# Single-residue changes in an antibody Fv designed against the RecR Toprim domain

The target is the Toprim domain of recombination protein RecR from Halorhodospira halophila.

Target sequence: TLLCVVESSADVFALEQATDFQGLYFVLGGALSPLDGIGPEELGLDRLQQRLEAGEVEEIILATNPTIEGEATAHYVQSLAAERGVRTTRIAHGVP

Starting Fv, numbered sequentially along each chain: VH: QITLKESGPTLVKPTQTLTLTCTFSGFSLSDSDAIGSWIRQPPGKALEWLASIDSNDKKAYNPSLKSRLTVTKDTSKNQVVLTMTNMDPVDTATYYCARMGFENPEYWGQGTLVTVSS VL: DIQMTQSPSSLSTSVGDRVTITCRASQDISLLLAWYQQKPGKAPKLLIYDATKLHSGVASRFSGSGSGTDFTFTISSLQPEDVATYFCQQGYRLPYTFGQGTKLEIK

Structure prediction before any mutation:
Amino acid sequence: TLLCVVESSADVFALEQATDFQGLYFVLGGALSPLDGIGPEELGLDRLQQRLEAGEVEEIILATNPTIEGEATAHYVQSLAAERGVRTTRIAHGVP
Amino acid sequence: QITLKESGPTLVKPTQTLTLTCTFSGFSLSDSDAIGSWIRQPPGKALEWLASIDSNDKKAYNPSLKSRLTVTKDTSKNQVVLTMTNMDPVDTATYYCARMGFENPEYWGQGTLVTVSS
Amino acid sequence: DIQMTQSPSSLSTSVGDRVTITCRASQDISLLLAWYQQKPGKAPKLLIYDATKLHSGVASRFSGSGSGTDFTFTISSLQPEDVATYFCQQGYRLPYTFGQGTKLEIK
Repeated sequence: TLLCVVESSADVFALEQATDFQGLYFVLGGALSPLDGIGPEELGLDRLQQRLEAGEVEEIILATNPTIEGEATAHYVQSLAAERGVRTTRIAHGVP
Repeated sequence: QITLKESGPTLVKPTQTLTLTCTFSGFSLSDSDAIGSWIRQPPGKALEWLASIDSNDKKAYNPSLKSRLTVTKDTSKNQVVLTMTNMDPVDTATYYCARMGFENPEYWGQGTLVTVSS
Repeated sequence: DIQMTQSPSSLSTSVGDRVTITCRASQDISLLLAWYQQKPGKAPKLLIYDATKLHSGVASRFSGSGSGTDFTFTISSLQPEDVATYFCQQGYRLPYTFGQGTKLEIK
């Protein structure tokens, strides 16, 4: 199945309005921010890892914002997915 | 080619304030993914992360040293500056600046040995 | 703070041998572990990040594995130029912390 990782519920709404995406969403509720002490645990990325280990996900679309935090989050998820053989695609949908 | 160079005094006396400057070449501190960091290594001991500063001027400090550290940047000069107050002989170390990847120092300066002695 | 403990503290072996160094984190750090090589008087050089990924320009004889708390660094066939101290670093939570290092020598 196809899973789109976004930072917030507002991102889901924006993507639903702008695209014909027909997969599932994983809403983080934020982004990694090492300098603010927001790590994978705070974002529930252990739950995402469990879904990847279950083998249900074939591809992840990384739709976090093009910010330091959003790119760090995309990087981390890409690494989790690669460890499980899950393909990732990075798209940008936020502002510059 | 990314390069980093530390500059500043190599000898300071106890209680003095240390100021070190790191000059970056081959990339800009205004780049959206730029994070500069300071790490030190006492002779024969493990590396110790001191401070980081990102392109948005967000800063983080090692909690054990936070009251003594200030990190700033000057994007027009492409420099990151570390200030450490109340130096003590135990602070003798090689001080490195680095450009971070996402969660790890990726490119390091050559380092500068700072000796704290009366 | 997350403690990083390396084993062994030193290792002496022969050219061509397989070298294994381990790193244990005091808590789960997922895959956010890097390995560095440091030669005397020089800055550290990043070899592996995210536990398993080779940094650009790094020889393929270096590899890493593990996740969670237990990580392994391997040199598949030791070369003379690999004499150095190797150490791990966690990037999971501030303060970033480093292992104490493993000094690698050739017999």

All structures and outcomes here come from computational prediction, with none measured in an assay.

## 1. VH K58->Y

The change VH K58->Y, in CDR-H2, comes out behind in the prediction, so the starting Fv remains the baseline. The lysine forms salt bridges with target D36 and E69, hydrogen-bonds to target S33 and lies against target L35 and D36. The variant cannot be placed reliably, so its contacts are unknown. A neutral, rigid ring probably suits this acidic patch less well than a flexible, positively charged side chain.

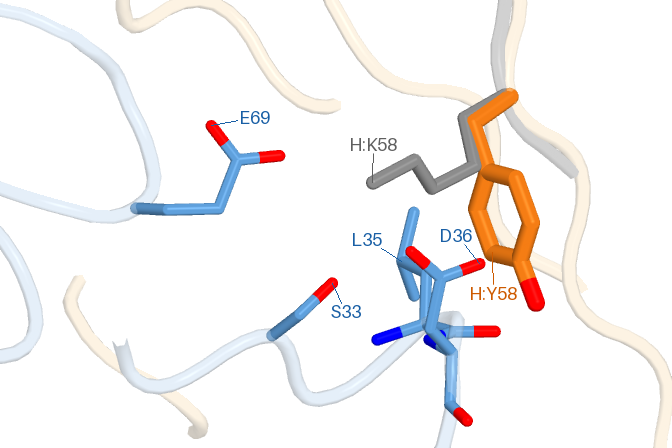
VH K58->Y laid onto the baseline pose, with the old side chain gray, the new one orange and target S33, L35, D36 and E69 blue. The close-ups each come from a single predicted structure, whose polar contacts are dashed; only those that persist from model to model count as bonds in the text.

## 2. VL L31->F

In CDR-L1, VL L31->F is predicted to improve binding greatly, and this design becomes the baseline. The leucine rests on target S79 and L80. Phenylalanine keeps both contacts and also reaches target Y76, one turn away on the same helix, while VH S52 gains a contact with target L35. The larger ring plausibly covers this largely nonpolar helix face more completely.

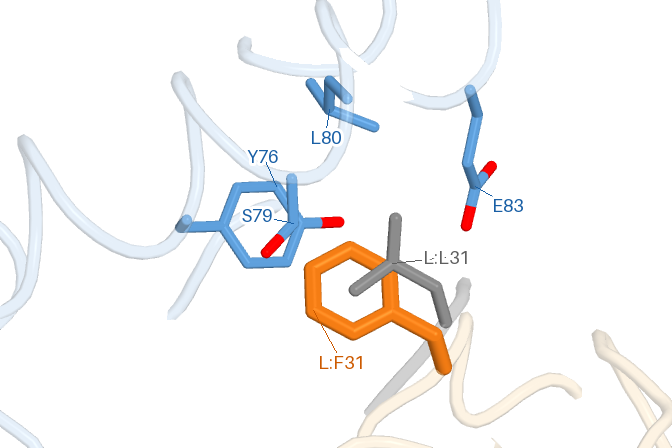
VL L31->F beside target Y76, S79, L80 and E83.

## 3. VH S32->A

VH S32->A, in CDR-H1, leaves the prediction essentially unchanged and is not kept. Serine and alanine both only graze target I68, which suggests that the hydroxyl contributes little. Elsewhere, VH E103 loses its contact with target P34 at no evident cost.

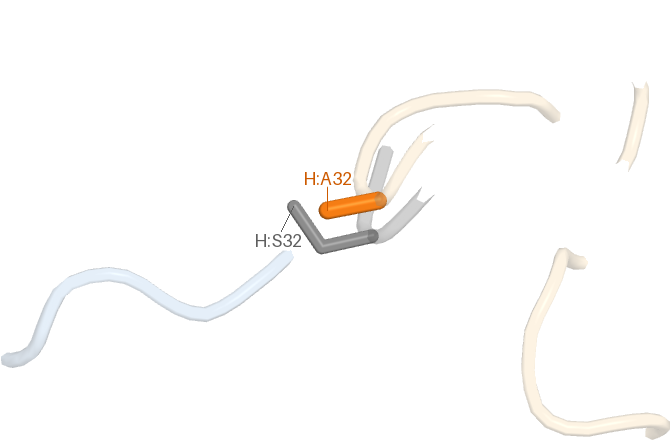
VH S32->A, with no target residue near enough to be drawn.

## 4. VH F102->N

The calculation strongly disfavors VH F102->N in CDR-H3, and the baseline stands. The phenylalanine ring lies along a target helix, against E71, A72 and H75. No dependable binding geometry emerges for the asparagine variant. A short, polar amide presumably cannot replace the broad surface that the ring buries.

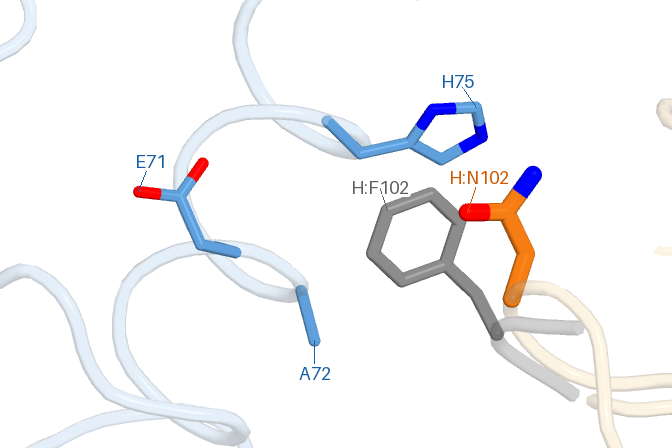
VH F102->N laid onto the baseline pose, with target E71, A72 and H75.

## 5. VH F102->V

With VH F102->V, the Fv is expected to be a much weaker binder, so phenylalanine stays. Valine still touches target A72, but leaves target E71 and H75 for L32, P34, I68 and E69. VH D33 now contacts target I68 and hydrogen-bonds to its backbone, while approaching the like charge of target E69. VH K58 loses its hydrogen bond to target S33 and its salt bridge to target E69, and VH A60 parts from target L35. Hydrophobic character alone appears insufficient: a small, branched side chain may let the interface settle into a poorer arrangement.

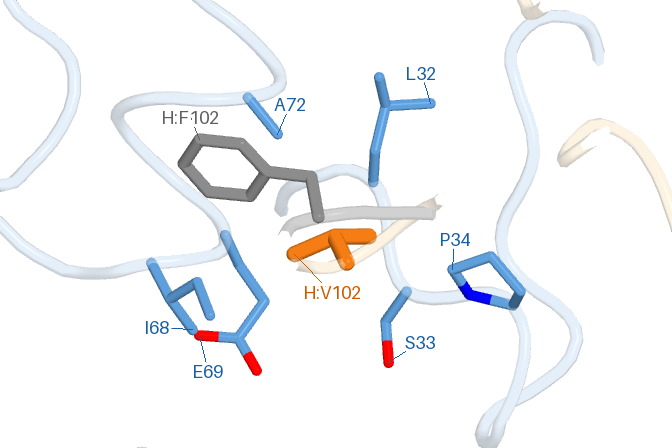
VH F102->V with the old binder laid onto the new pose, showing target L32, S33, P34, I68, E69 and A72.

## 6. VH D54->F

VH D54->F, in CDR-H2, falls far behind the baseline in the prediction and is dropped. The aspartate touches target L35 and I68 and sits close to the negative charge of target E69. Removing that repulsion beside hydrophobic residues might seem helpful, yet the variant has no trustworthy modelled pose. The ring may be too bulky, or the loop may need a polar residue, but the contacts cannot settle the cause.

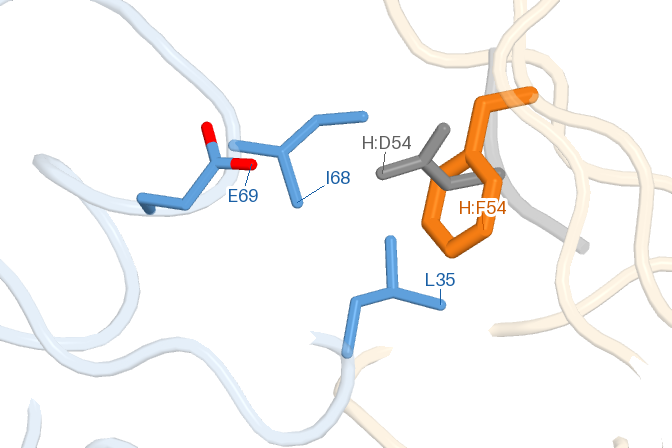
VH D54->F near target L35, I68 and E69.

## 7. VH D54->E

The calculation is indifferent to VH D54->E, and the baseline keeps its aspartate. Glutamate makes the same contacts with target L35 and I68 and remains near target E69. The site apparently tolerates an extra methylene when the acidic group is preserved, but gains nothing from it.

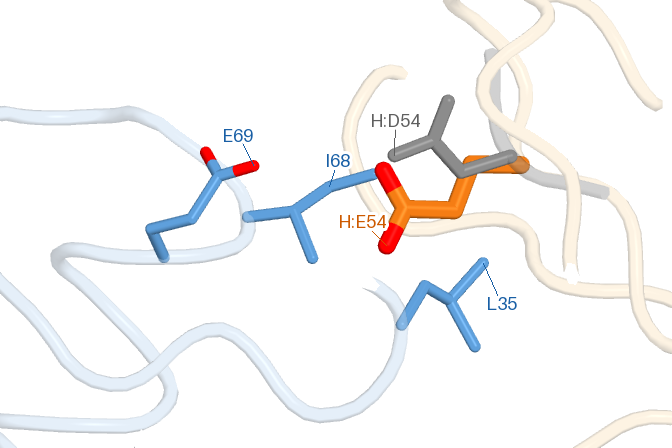
VH D54->E alongside target L35, I68 and E69.

## 8. VL Y96->A

In CDR-L3, VL Y96->A is predicted to impair binding and is not carried forward. The tyrosine only brushes target P34, and alanine has no consistent contact with the target. Two neighbors also lose their hold: VH S52 on target L35 and VH E103 on target P34. Since the ring makes so little direct contact, its role may be to support the nearby VH loops.

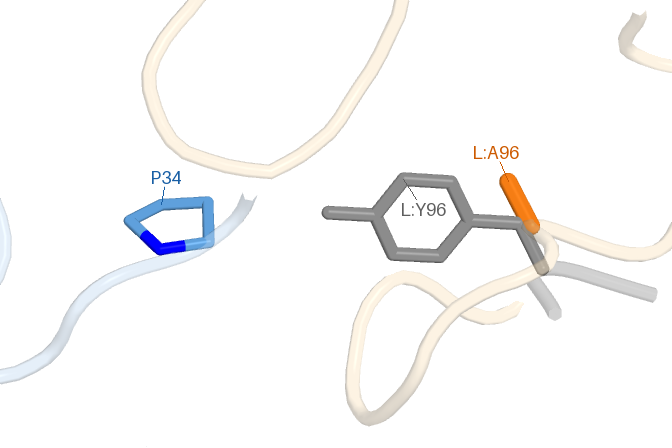
VL Y96->A next to target P34.

## 9. VH E103->W

The design with VH E103->W, in CDR-H3, comes out ahead in the prediction and becomes the baseline. Glutamate contacts only target P34, whereas tryptophan spans target L32, P34, A72, H75 and Y76. The indole seems to fill a mostly nonpolar space between two target segments, where a carboxylate would be costly to bury. That gain evidently outweighs the lost contact between VL L94 and target P34.

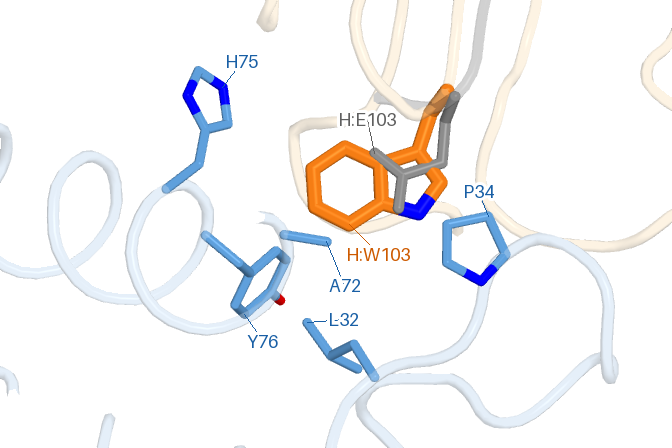
VH E103->W among target L32, P34, A72, H75 and Y76.

## 10. VL S30->L

VL S30->L, in CDR-L1, is heavily disfavored by the calculation, leaving the baseline as it is. Serine hydrogen-bonds to target Y76. The leucine side chain cannot do so and leans on target P40 instead, while VL Y92 gains a hydrogen bond to target E41. Neither addition appears to make up for losing a small polar partner for the target tyrosine.

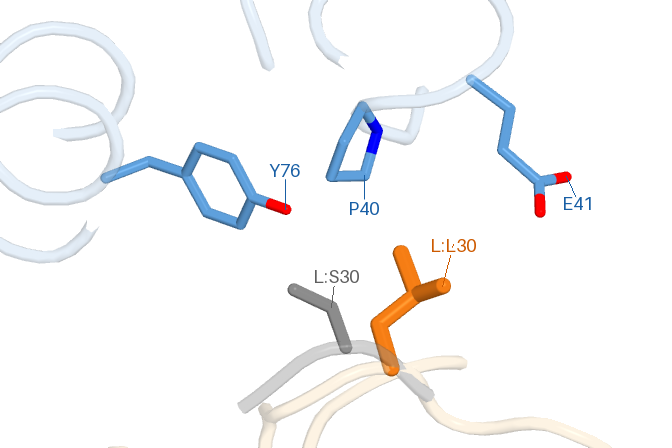
VL S30->L with target P40, E41 and Y76.

## 11. VH S32->A

Repeated on the baseline that now contains VH W103, VH S32->A again comes out level in the prediction and is not adopted. Either residue makes only marginal contact with target I68. VL D50 loses its hydrogen bond to target S79, which suggests that this bond carries little weight.

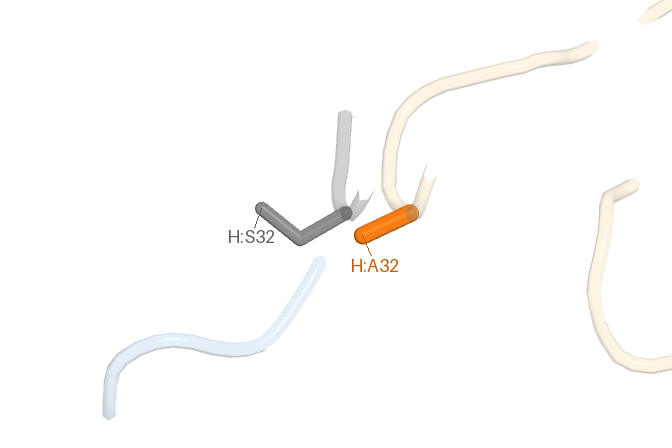
VH S32->A, with no target residue within drawing distance.

## 12. VL F31->T

VL F31->T is expected to give a far weaker binder, and phenylalanine is retained. The ring covers target Y76, S79 and L80, while threonine scarcely reaches target S79 and E83. Together with design 2, this points to a need for a large nonpolar surface here, which leucine supplies in part and threonine hardly at all.

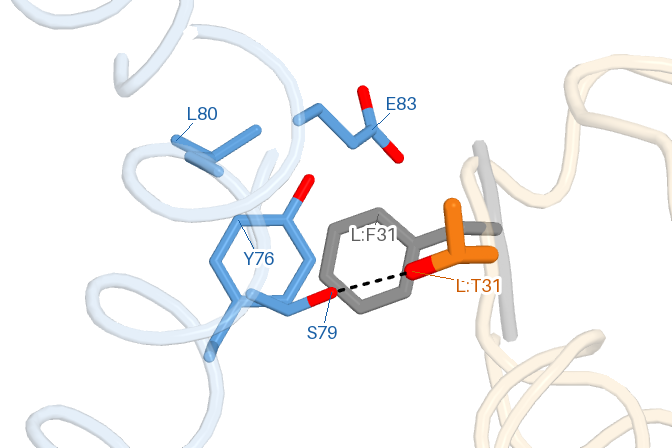
VL F31->T facing target Y76, S79, L80 and E83.

## 13. VH F102->Y

Predicted binding is about the same after VH F102->Y, so the baseline does not change. Tyrosine lies against target E71, A72 and H75 just as phenylalanine does. Set beside the asparagine and valine results, this suggests that the aromatic ring is the important feature and that an added hydroxyl is simply tolerated.

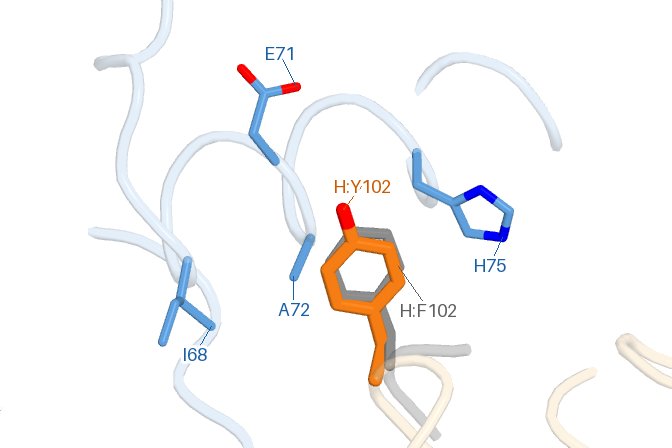
VH F102->Y beside target I68, E71, A72 and H75.

## 14. VL L32->Q

The CDR-L1 change VL L32->Q is predicted to impair binding severely and is discarded. Both side chains contact target Y76, and VL Y92 even gains a hydrogen bond to target E41, so the contacts alone do not explain the loss. One possibility is that the amide gives up water on burial against the ring without finding a polar partner.

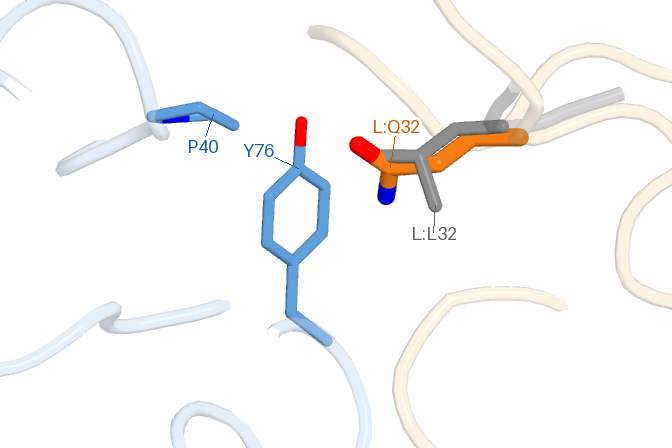
VL L32->Q near target P40 and Y76.

## 15. VL S30->I

VL S30->I puts the design far behind in the prediction, and serine stays. Isoleucine touches target Y76 but lacks the hydrogen bond, and VL L32 loses its own contact with that tyrosine. New interactions do not compensate: VH S32 forms a backbone hydrogen bond with target I68, VH I35 meets target P34, and VL Y92 hydrogen-bonds to target E41. As with leucine, the missing hydroxyl, the added bulk or both may be responsible.

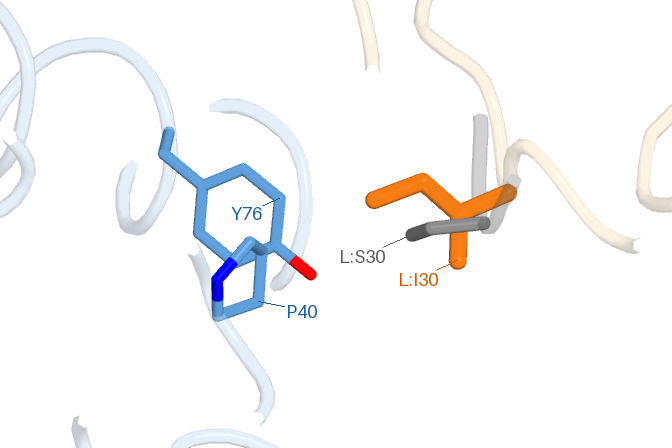
VL S30->I with target P40 and Y76.

## 16. VH I35->R

The calculation favors VH I35->R in CDR-H1, making this design the baseline. Isoleucine only skims target I68, whereas arginine lies against target L35 and forms no salt bridge with the target. VH D33 now reaches target I68, and VH F102 gains target L32 and P34. VH D54 moves away from target I68 and the like charge of target E69, while VH K58 loses its salt bridge to that glutamate. The benefit may come from the long side chain's reach and the accompanying rearrangement more than from its charge.

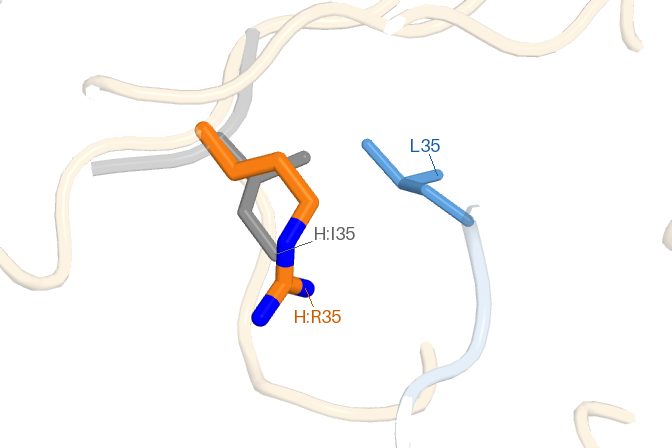
VH I35->R and target L35, with the old binder laid onto the new pose.

## 17. VL Y92->R

With VL Y92->R in CDR-L3, the Fv is expected to be a much weaker binder, and the change is not kept. Tyrosine rests against target P40 and E41; arginine keeps the proline contact and forms a salt bridge with the glutamate. However, hydrogen bonds from VH K58 to target S33 and from VL S30 to target Y76 disappear, and VL F31 parts from target L80. The ring may help seat the Fv in a way that the new charge pair cannot.

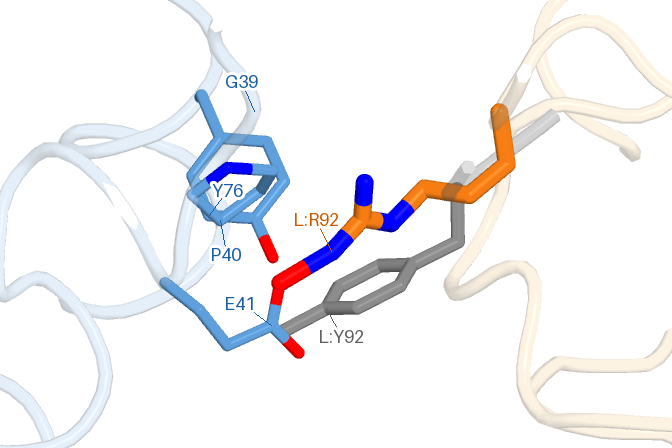
VL Y92->R beside target G39, P40, E41 and Y76.

## The resulting Fv and the target's preferences

Design 16 is the best overall. It combines VH I35->R/E103->W with VL L31->F and comes out far ahead of the starting Fv in the prediction, with a confidently modelled interface.

Final sequence: VH: QITLKESGPTLVKPTQTLTLTCTFSGFSLSDSDARGSWIRQPPGKALEWLASIDSNDKKAYNPSLKSRLTVTKDTSKNQVVLTMTNMDPVDTATYYCARMGFWNPEYWGQGTLVTVSS VL: DIQMTQSPSSLSTSVGDRVTITCRASQDISFLLAWYQQKPGKAPKLLIYDATKLHSGVASRFSGSGSGTDFTFTISSLQPEDVATYFCQQGYRLPYTFGQGTKLEIK

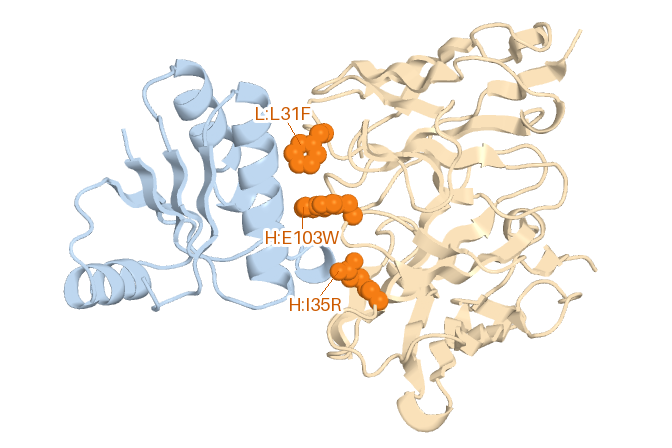
The final complex, with the target pale blue, the binder pale orange and side chains that differ from the start shown as orange spheres.

The predictions favor large aromatic side chains over the target's nonpolar patches. VL F31 covers target Y76, S79 and L80, and VL Y92 lies on target P40 and E41. In the final model, VH F102 and W103 share target L32 and P34, with the phenylalanine also reaching target I68 and A72. Tyrosine serves about equally well at VH 102 in the baseline where it is tried.

Around target Y76, the calculation prefers a small hydrogen-bonding serine at VL 30 and a nonpolar leucine at VL 32. Around target L35, it prefers a long arginine at VH 35, an acidic residue over phenylalanine at VH 54, and lysine at VH 58, which also engages target S33 and D36. It also favors keeping VL Y96, probably for indirect support.

The predictions argue against replacing the interface rings with small or charged side chains, adding aliphatic bulk at VL 30, making VL 32 polar, or placing rings at VH 54 and 58. An added hydrogen bond or salt bridge is no guarantee of better predicted binding, especially when established contacts are lost along with it.